Client: The target is an XRE-family HTH domain DNA-binding transcriptional regulator from Romboutsia.

Target sequence: MTKELRKLRTDFDYTQSDLAELLGLKQTSSYSRKENGKVAFSIEEVKKLKQIFKLSTEDVVKIFLN

Starting nanobody, numbered sequentially along the chain: QVQLVESVGGLVQPGDSLRLSCAASGPNAVLFAMAWFRQVPGKEREFVSHIINVRDTKYADSVEGRFTISRDSAKRTVYLQMNTLAPEDTAAYYCAATRTPGEITPSESTYDSWGQGTLVTVSS

Co-folded model of the target and the binder:
């Protein structure tokens, strides 16, 4: 999960701060903890990430459910 | 809400080019999608183009091939390069945006933030 999310974020030219803003998180550190696997993403956050990174349903399963 | 400010439009001749820009300011100014709409006085506002993320673009049929939408790497500014302008392109051009990731359609209801509009006049 962590490696895939970092690759996607950099491929789409986002910073961690950008993703914190897009997910409605108050602080960049809140996003960083989730990307590093210390805190889970909510279902709503995963839905947003699916749209942000143009992920297929299969990609979501591979990244977030395995 | 973010504030959107369009560049000054202009008066141009048929066949000319013009580039519009629109910049977001305020807290949380990173935008998921940005768009251009236009309105001929007395008519409904119509979709021109949108960009999602860095490169997912769509154009109205009437402008495809002549207009190009792009945005900066910080994702706070959108541009509209308008080439081969015709009198039919005369309108107020509006920048629109949404911060919320989701399905993006050509509908005005997709966007929650709007600029003041800028006039582009192409001589007839």
């Amino acid at each position: 999960m962590t490696k895939e999310l970092r690759k996607l974020r950099t491929d789409f030219d986002y910073t961690q701060s950008d993703l914190a803003e897009l997910l409605g998180l108050k602080q960049t550190s809140s996003y960083s903890r989730k990307e590093n696997g210390k805190v889970a993403f909510s279902i709503e956050e995963v839905k947003k990430l699916k749209q942000i990174f143009k992920l297929s349903t299969e990609d979501v399963v591979k990244i977030f459910l395995n | 809400q973010v504030q959107l400010v369009e560049s000054v439009g202009g008066l141009v001749q048929p066949g000319d080019s013009l580039r519009l820009s629109c910049a977001a300011s305020g807290p949380n100014a990173v935008l998921f999608a940005m768009a251009w709409f236009r309105q001929v006085p007395g008519k409904e506002r119509e979709f021109v183009s949108h960009i999602i993320n860095v490169r997912d673009t769509k154009y109205a049929d009437s402008v495809e091939g002549r207009f190009t939408i792009s945005r900066d790497s910080a994702k706070r500014t959108v541009y509209l390069q308008m080439n081969t302008l015709a009198p039919e392109d005369t309108a107020a051009y509006y920048c629109a945006a949404t911060r919320t990731p989701g399905e993006i359609t050509p509908s005005e209801s997709t966007y929650d933030s709007w600029g003041q509009g800028t006039l582009v006049t192409v001589s007839s």

Consultant: All structures and outcomes here are computed, and none has been checked by experiment.

Client: What happens if the binder changes leucine 31 to glutamine in CDR1, with arginine 99 to lysine and glycine 102 to threonine in CDR3?

Consultant: That variant is predicted to bind more tightly and becomes the best design so far. Before and after, binder positions 31 and 99 only graze the target's Leu22, and 102 grazes its Gln51. These contacts don't explain the gain, and no single mutation can take the credit.

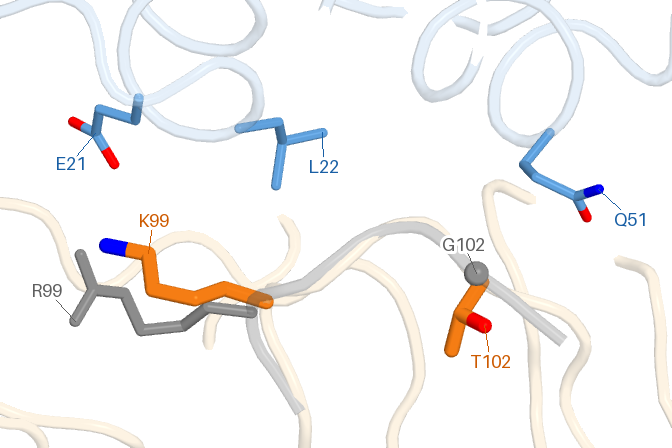
Arginine 99 to lysine and glycine 102 to threonine near Glu21, Leu22 and Gln51, with old side chains gray, new ones orange and target residues blue. The close-ups each come from a single predicted structure, whose polar contacts are dashed; the description keeps to bonds found in a majority of the models.

Client: Building on that, what about phenylalanine 32 to arginine in CDR1, plus asparagine 53 to threonine and aspartate 56 to glycine in CDR2?

Consultant: Predicted affinity is far lower, and no reliable pose emerges. The binder's Phe32 lies against the target's Gln51 and Ile52, Asn53 hydrogen-bonds to the target's Tyr14 and Ile52 backbone, and Asp56 forms a salt bridge with its Lys54. Disturbing hydrophobic, polar and charged contacts together may be too much.

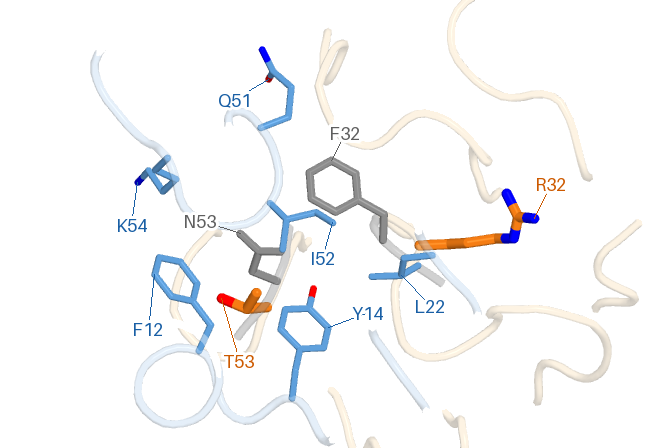
Asparagine 53 to threonine and phenylalanine 32 to arginine, overlaid on the earlier pose near the target's Tyr14, Gln51 and Ile52.

Client: And asparagine 28 to aspartate and valine 30 to proline, both in CDR1, with aspartate 56 to asparagine?

Consultant: Predicted affinity is about the same, so the best design so far stays. The pose changes, though. The binder's Asn28 rests on the target's Glu21, and Val30 on its Asp18, Glu21 and Leu22, but neither replacement keeps a steady contact. Asn56, now uncharged, trades the salt bridge for packing against the target's Phe12 and a hydrogen bond to its backbone, which may compensate.

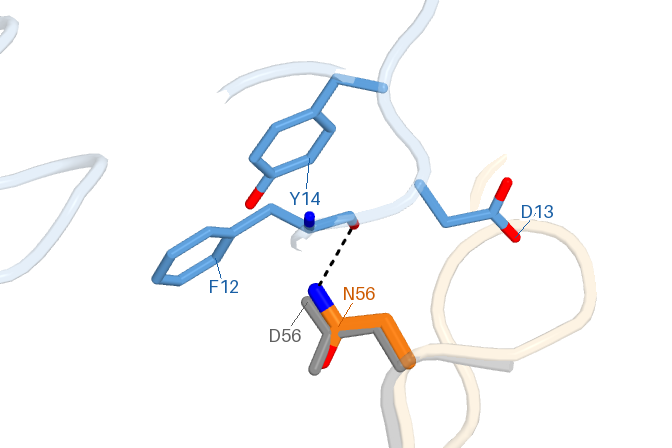
Aspartate 56 to asparagine near the target's Phe12, Asp13 and Tyr14, with the old binder overlaid on the new pose.

Client: How about valine 30 to isoleucine, with proline 101 to arginine and threonine 102 to isoleucine in CDR3?

Consultant: This is a much poorer predicted binder, with no dependable placement. Isoleucine is a modest enlargement of valine, and the binder's Thr102 hardly reaches the target. I suspect the loss of Pro101, which nestles against the target's Lys48 and Ile52: arginine would bring a long, positive side chain close to that lysine.

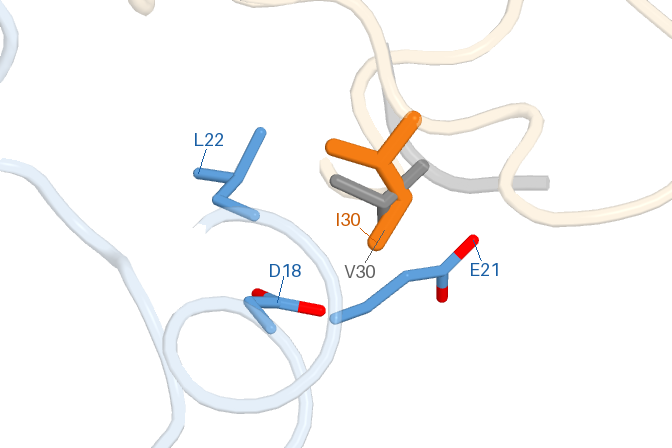
Valine 30 to isoleucine beside the target's Asp18, Glu21 and Leu22.

Client: What of asparagine 28 to valine and alanine 29 to proline?

Consultant: The pair is predicted to bind far more weakly, and the pose becomes uncertain. Both binder positions sit by the target's Glu21, with Ala29 only brushing it. Proline restricts the backbone and valine branches close to it, so together they may distort CDR1.

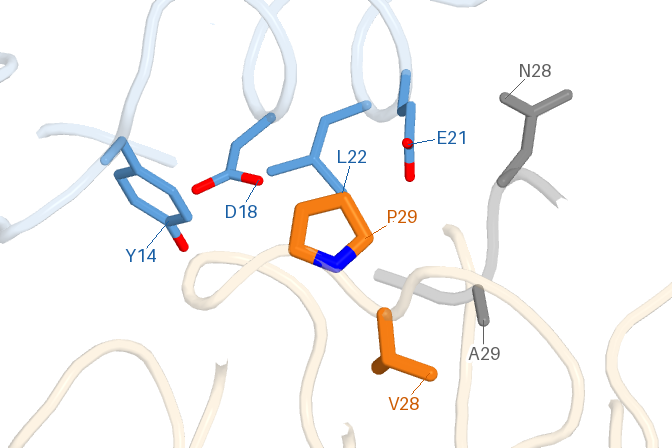
Alanine 29 to proline and asparagine 28 to valine, overlaid on the earlier pose near the target's Asp18, Glu21 and Leu22.

Client: And proline 101 to asparagine by itself?

Consultant: Predicted affinity drops sharply from that mutation alone, leaving no trustworthy pose. Proline offers a nonpolar ring to the target's Lys48 and Ile52 while stiffening CDR3. Polar, more flexible asparagine probably does neither job well.

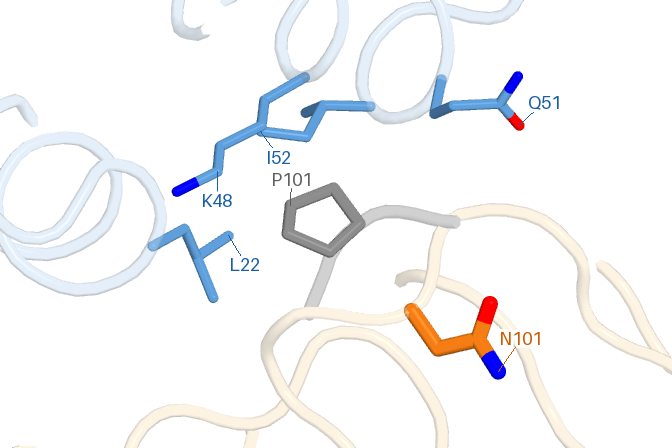
Proline 101 to asparagine, overlaid on the earlier pose near the target's Lys48, Gln51 and Ile52.

Client: What about phenylalanine 32 to tryptophan, with valine 54 to arginine and aspartate 56 to serine in CDR2?

Consultant: The variant is a far poorer predicted binder and finds no convincing position. Tryptophan may be too bulky for the spot by the target's Gln51 and Ile52, and serine cannot make the salt bridge. The binder's Val54, which leans on the target's Phe12, changes too, so the causes can't be separated.

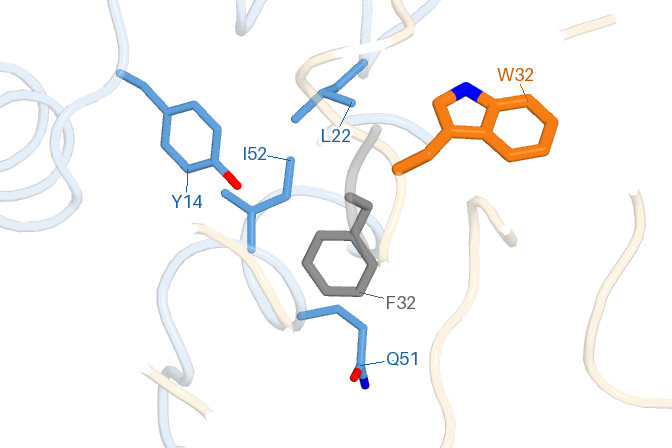
Phenylalanine 32 to tryptophan, overlaid on the earlier pose near the target's Leu22, Gln51 and Ile52.

Client: Suppose we take phenylalanine 32 to aspartate, asparagine 53 to glycine and threonine 102 to glycine?

Consultant: Predicted binding is much weaker, with no settled pose. Aspartate puts a charge where an aromatic ring meets the target's Ile52, a likely cost. The glycines also remove the binder's Asn53 hydrogen bonds and Thr102's faint contact with the target's Gln51, though their share is unknown.

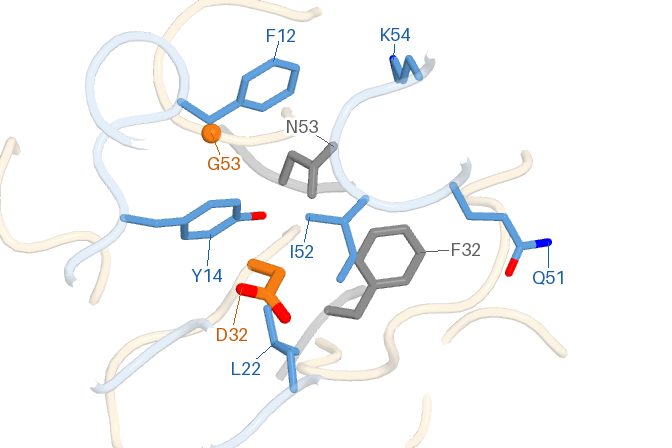
Phenylalanine 32 to aspartate and asparagine 53 to glycine near the target's Tyr14, Gln51 and Ile52.

Client: And methionine 34 to tyrosine in CDR1, valine 54 to alanine and threonine 102 to glycine?

Consultant: These give a far lower predicted affinity and no credible complex. Alanine offers less surface to the target's Phe12, and glycine may loosen CDR3. The binder's Met34 makes no lasting target contact, but this position usually points into a nanobody's core, where tyrosine might not fit.

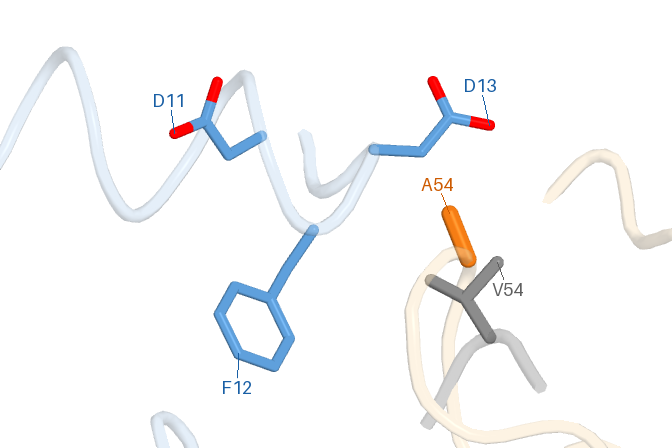
Valine 54 to alanine beside the target's Asp11, Phe12 and Asp13.

Client: How does valine 30 to tyrosine fare with glutamate 103 to methionine in CDR3?

Consultant: It is predicted to bind much more weakly, and its placement is unresolved. The binder's Val30 fits against the target's Asp18, Glu21 and Leu22, where a large ring may be crowded. Glu103 only skims the target's Gln51, making it the less obvious suspect.

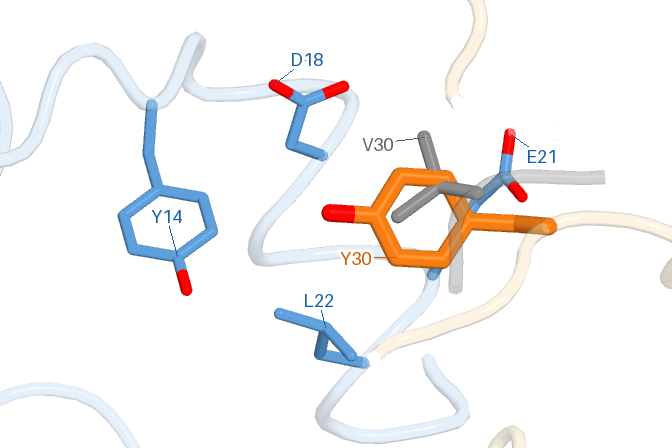
Valine 30 to tyrosine among the target's Tyr14, Asp18, Glu21 and Leu22.

Client: What about valine 30 to isoleucine with asparagine 53 to glycine?

Consultant: Predicted affinity is higher, making this the best design so far. The binder's Ile30 keeps valine's packing partners, though its backbone no longer hydrogen-bonds to the target's Glu21. Gly53 gives up asparagine's hydrogen bonds and just grazes the target's Tyr14.

Elsewhere, the binder's Arg55 gains a hydrogen bond to the target's Asp11 backbone and a salt bridge with its Asp13, while framework Lys75 pairs with the target's Asp18. Glycine may let CDR2 settle closer to these acidic residues. Both mutations appear in earlier, poorer predicted binders, so the accompanying changes evidently matter.

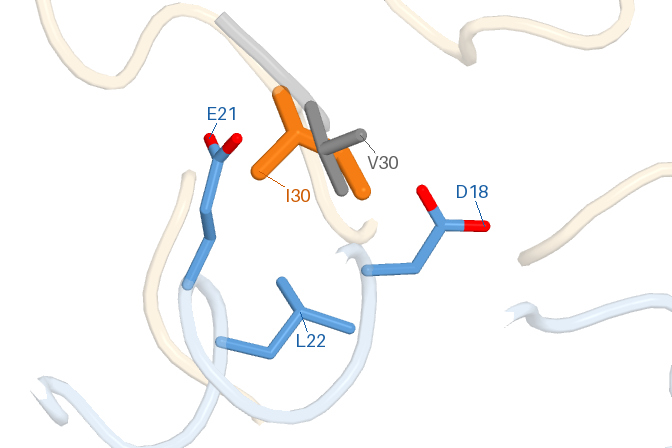
Valine 30 to isoleucine near the target's Asp18, Glu21 and Leu22.

Client: From there, what about isoleucine 30 to leucine, valine 54 to isoleucine and proline 101 to threonine?

Consultant: That makes a much poorer predicted binder. Binder positions 30 and 54 keep their packing, the latter on the target's Asp13, and new hydrogen bonds form to its Glu21 and Gln51. However, Thr101 loses the target's Ile52 while keeping Lys48, and the binder's Arg55 loses its salt bridge. The extra hydrogen bonds apparently can't make up for those losses.

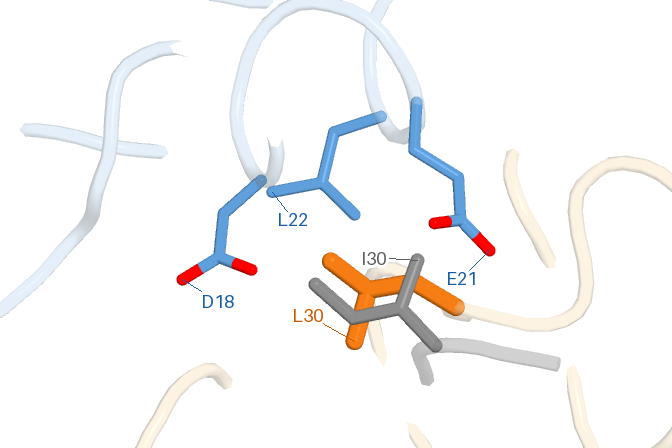
Isoleucine 30 to leucine beside the target's Asp18, Glu21 and Leu22.

Client: And asparagine 28 to glutamine, glycine 53 to proline and valine 54 to leucine?

Consultant: Predicted affinity falls steeply, and no pose is well supported. The binder's Asn28 and Gly53 have only marginal contacts here, and leucine lengthens the side chain resting on the target's Asp13. Exchanging flexible glycine for rigid proline may deny CDR2 the shape it needs.

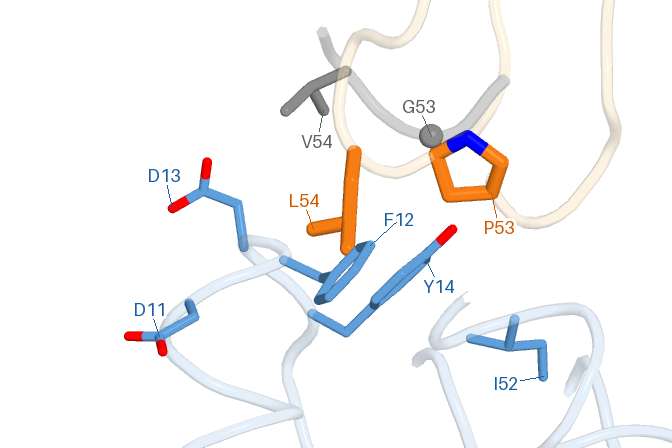
Valine 54 to leucine and glycine 53 to proline, overlaid on the earlier pose near the target's Asp11, Asp13 and Tyr14.

Client: What happens with asparagine 28 to leucine, lysine 99 to valine and threonine 102 to serine?

Consultant: The variant is predicted to bind more weakly. The binder's Leu28 loses asparagine's light touch on the target's Glu21, while positions 99 and 102 still just brush its Leu22 and Gln51. Such small differences explain little, though removing a positive charge near Glu21 may contribute.

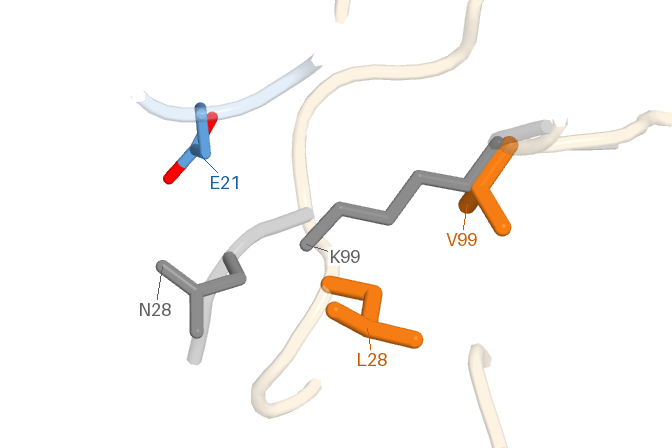
Lysine 99 to valine and asparagine 28 to leucine near the target's Glu21.

Client: How about valine 54 to arginine and arginine 55 to aspartate in CDR2, with threonine 110 to serine in CDR3?

Consultant: This is a better predicted binder and takes over as the best design so far. The binder's Arg54 inherits Arg55's hydrogen bond to the target's Asp11 backbone, while Asp55 and Ser110 have no steady contact. Its Lys75 switches salt bridges from the target's Asp18 to Asp13, and its Asn28 and Ile30 gain packing on the target's Glu21 and Tyr14, respectively. Shifting the arginine may seat the binder better, though no mutation is isolated.

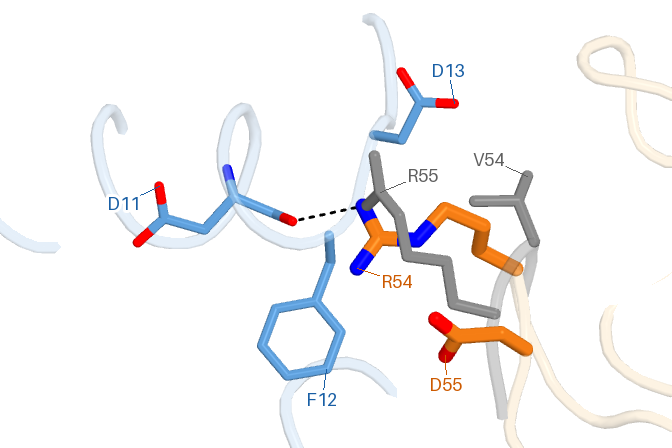
Valine 54 to arginine and arginine 55 to aspartate beside the target's Asp11, Phe12 and Asp13.

Client: On that design, what about glycine 53 to valine, arginine 54 to serine and threonine 102 to serine?

Consultant: Binding is predicted to be far weaker, with no clear pose. Serine at binder position 54 lacks arginine's charge and probably can't reach the target's Asp11 backbone. Valine also adds branched bulk near the target's Tyr14, and either change could be responsible.

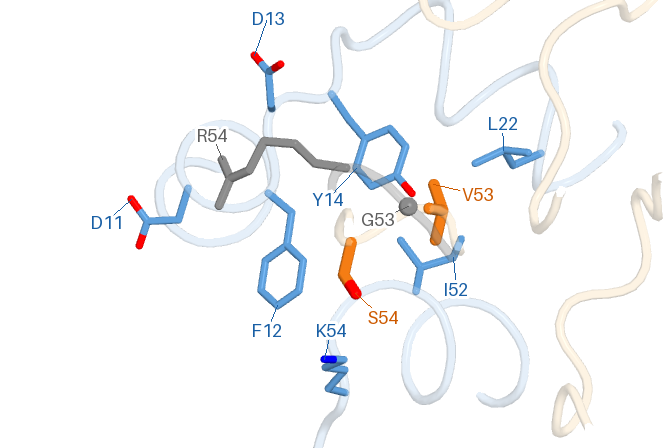
Arginine 54 to serine and glycine 53 to valine, overlaid on the earlier pose near the target's Asp11, Asp13 and Tyr14.

Client: And phenylalanine 32 to glutamate alone?

Consultant: Predicted affinity is far lower, and the binder has no reliable placement. This isolates position 32: a charged side chain seems unable to replace the ring against the target's Gln51 and Ile52, consistent with the variants carrying arginine or aspartate there.

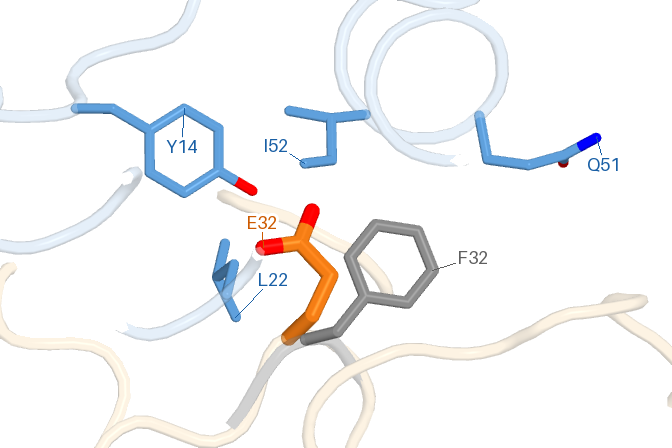
Phenylalanine 32 to glutamate, overlaid on the earlier pose near the target's Leu22, Gln51 and Ile52.

Client: What does asparagine 28 to arginine do?

Consultant: It is predicted to bind more tightly and becomes the best design so far. The binder's Arg28 lies against the target's Glu21, as asparagine does. A long, positive side chain plausibly suits that acidic neighbor, although no salt bridge is evident.

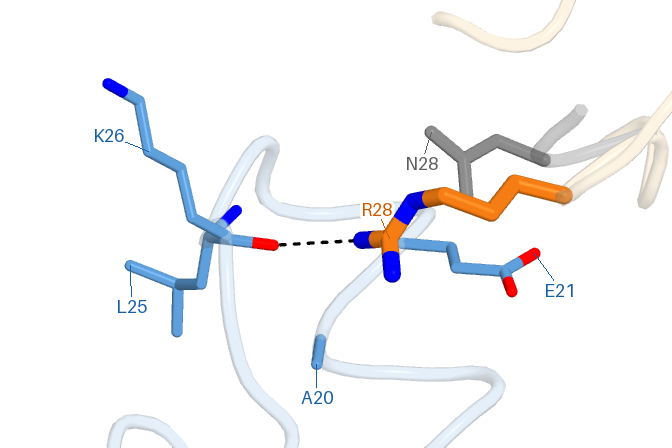
Asparagine 28 to arginine near the target's Ala20, Glu21, Leu25 and Lys26.

Client: Which design is best overall?

Consultant: That one, carrying Arg28, Ile30, Gln31, Gly53, Arg54, Asp55, Lys99, Thr102 and Ser110. Its predicted affinity is far higher than the starting design's, though confidence in the interface is only moderate.

Its sequence is: QVQLVESVGGLVQPGDSLRLSCAASGPRAIQFAMAWFRQVPGKEREFVSHIIGRDDTKYADSVEGRFTISRDSAKRTVYLQMNTLAPEDTAAYYCAATKTPTEITPSESSYDSWGQGTLVTVSS

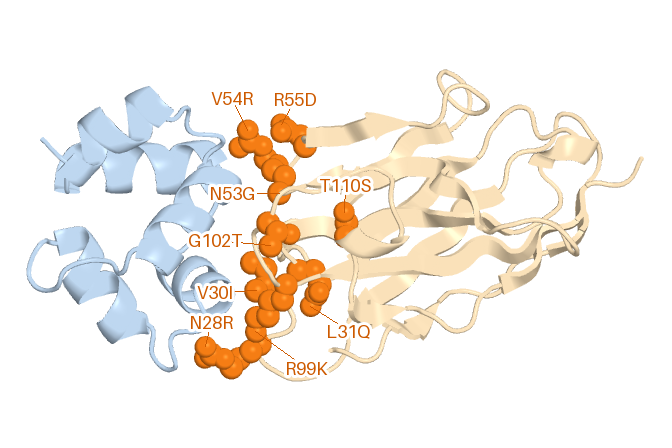
The whole final complex, with the target pale blue, the binder pale orange and side chains that differ from the start as orange spheres.

Client: So what does this target want from a binder?

Consultant: The predictions favor nonpolar side chains of the right size against its helices. The binder's Phe32 meets the target's Gln51 and Ile52, Pro101 meets its Leu22, Lys48 and Ile52, and Ile30 meets its Tyr14, Asp18, Glu21 and Leu22. Single mutations support the first two most directly.

Around these, they favor complementary charges: the binder's Arg28 and Lys99 by the target's Glu21, Arg54 by its Asp11 and Asp13, Lys75 paired with its Asp13, and Asp56 paired with its Lys54.

They argue against charge at binder position 32 and against replacing Pro101. More tentatively, since these come from combined mutations, they disfavor larger rings at 30 or 32, proline at 29, and proline or branched side chains at 53.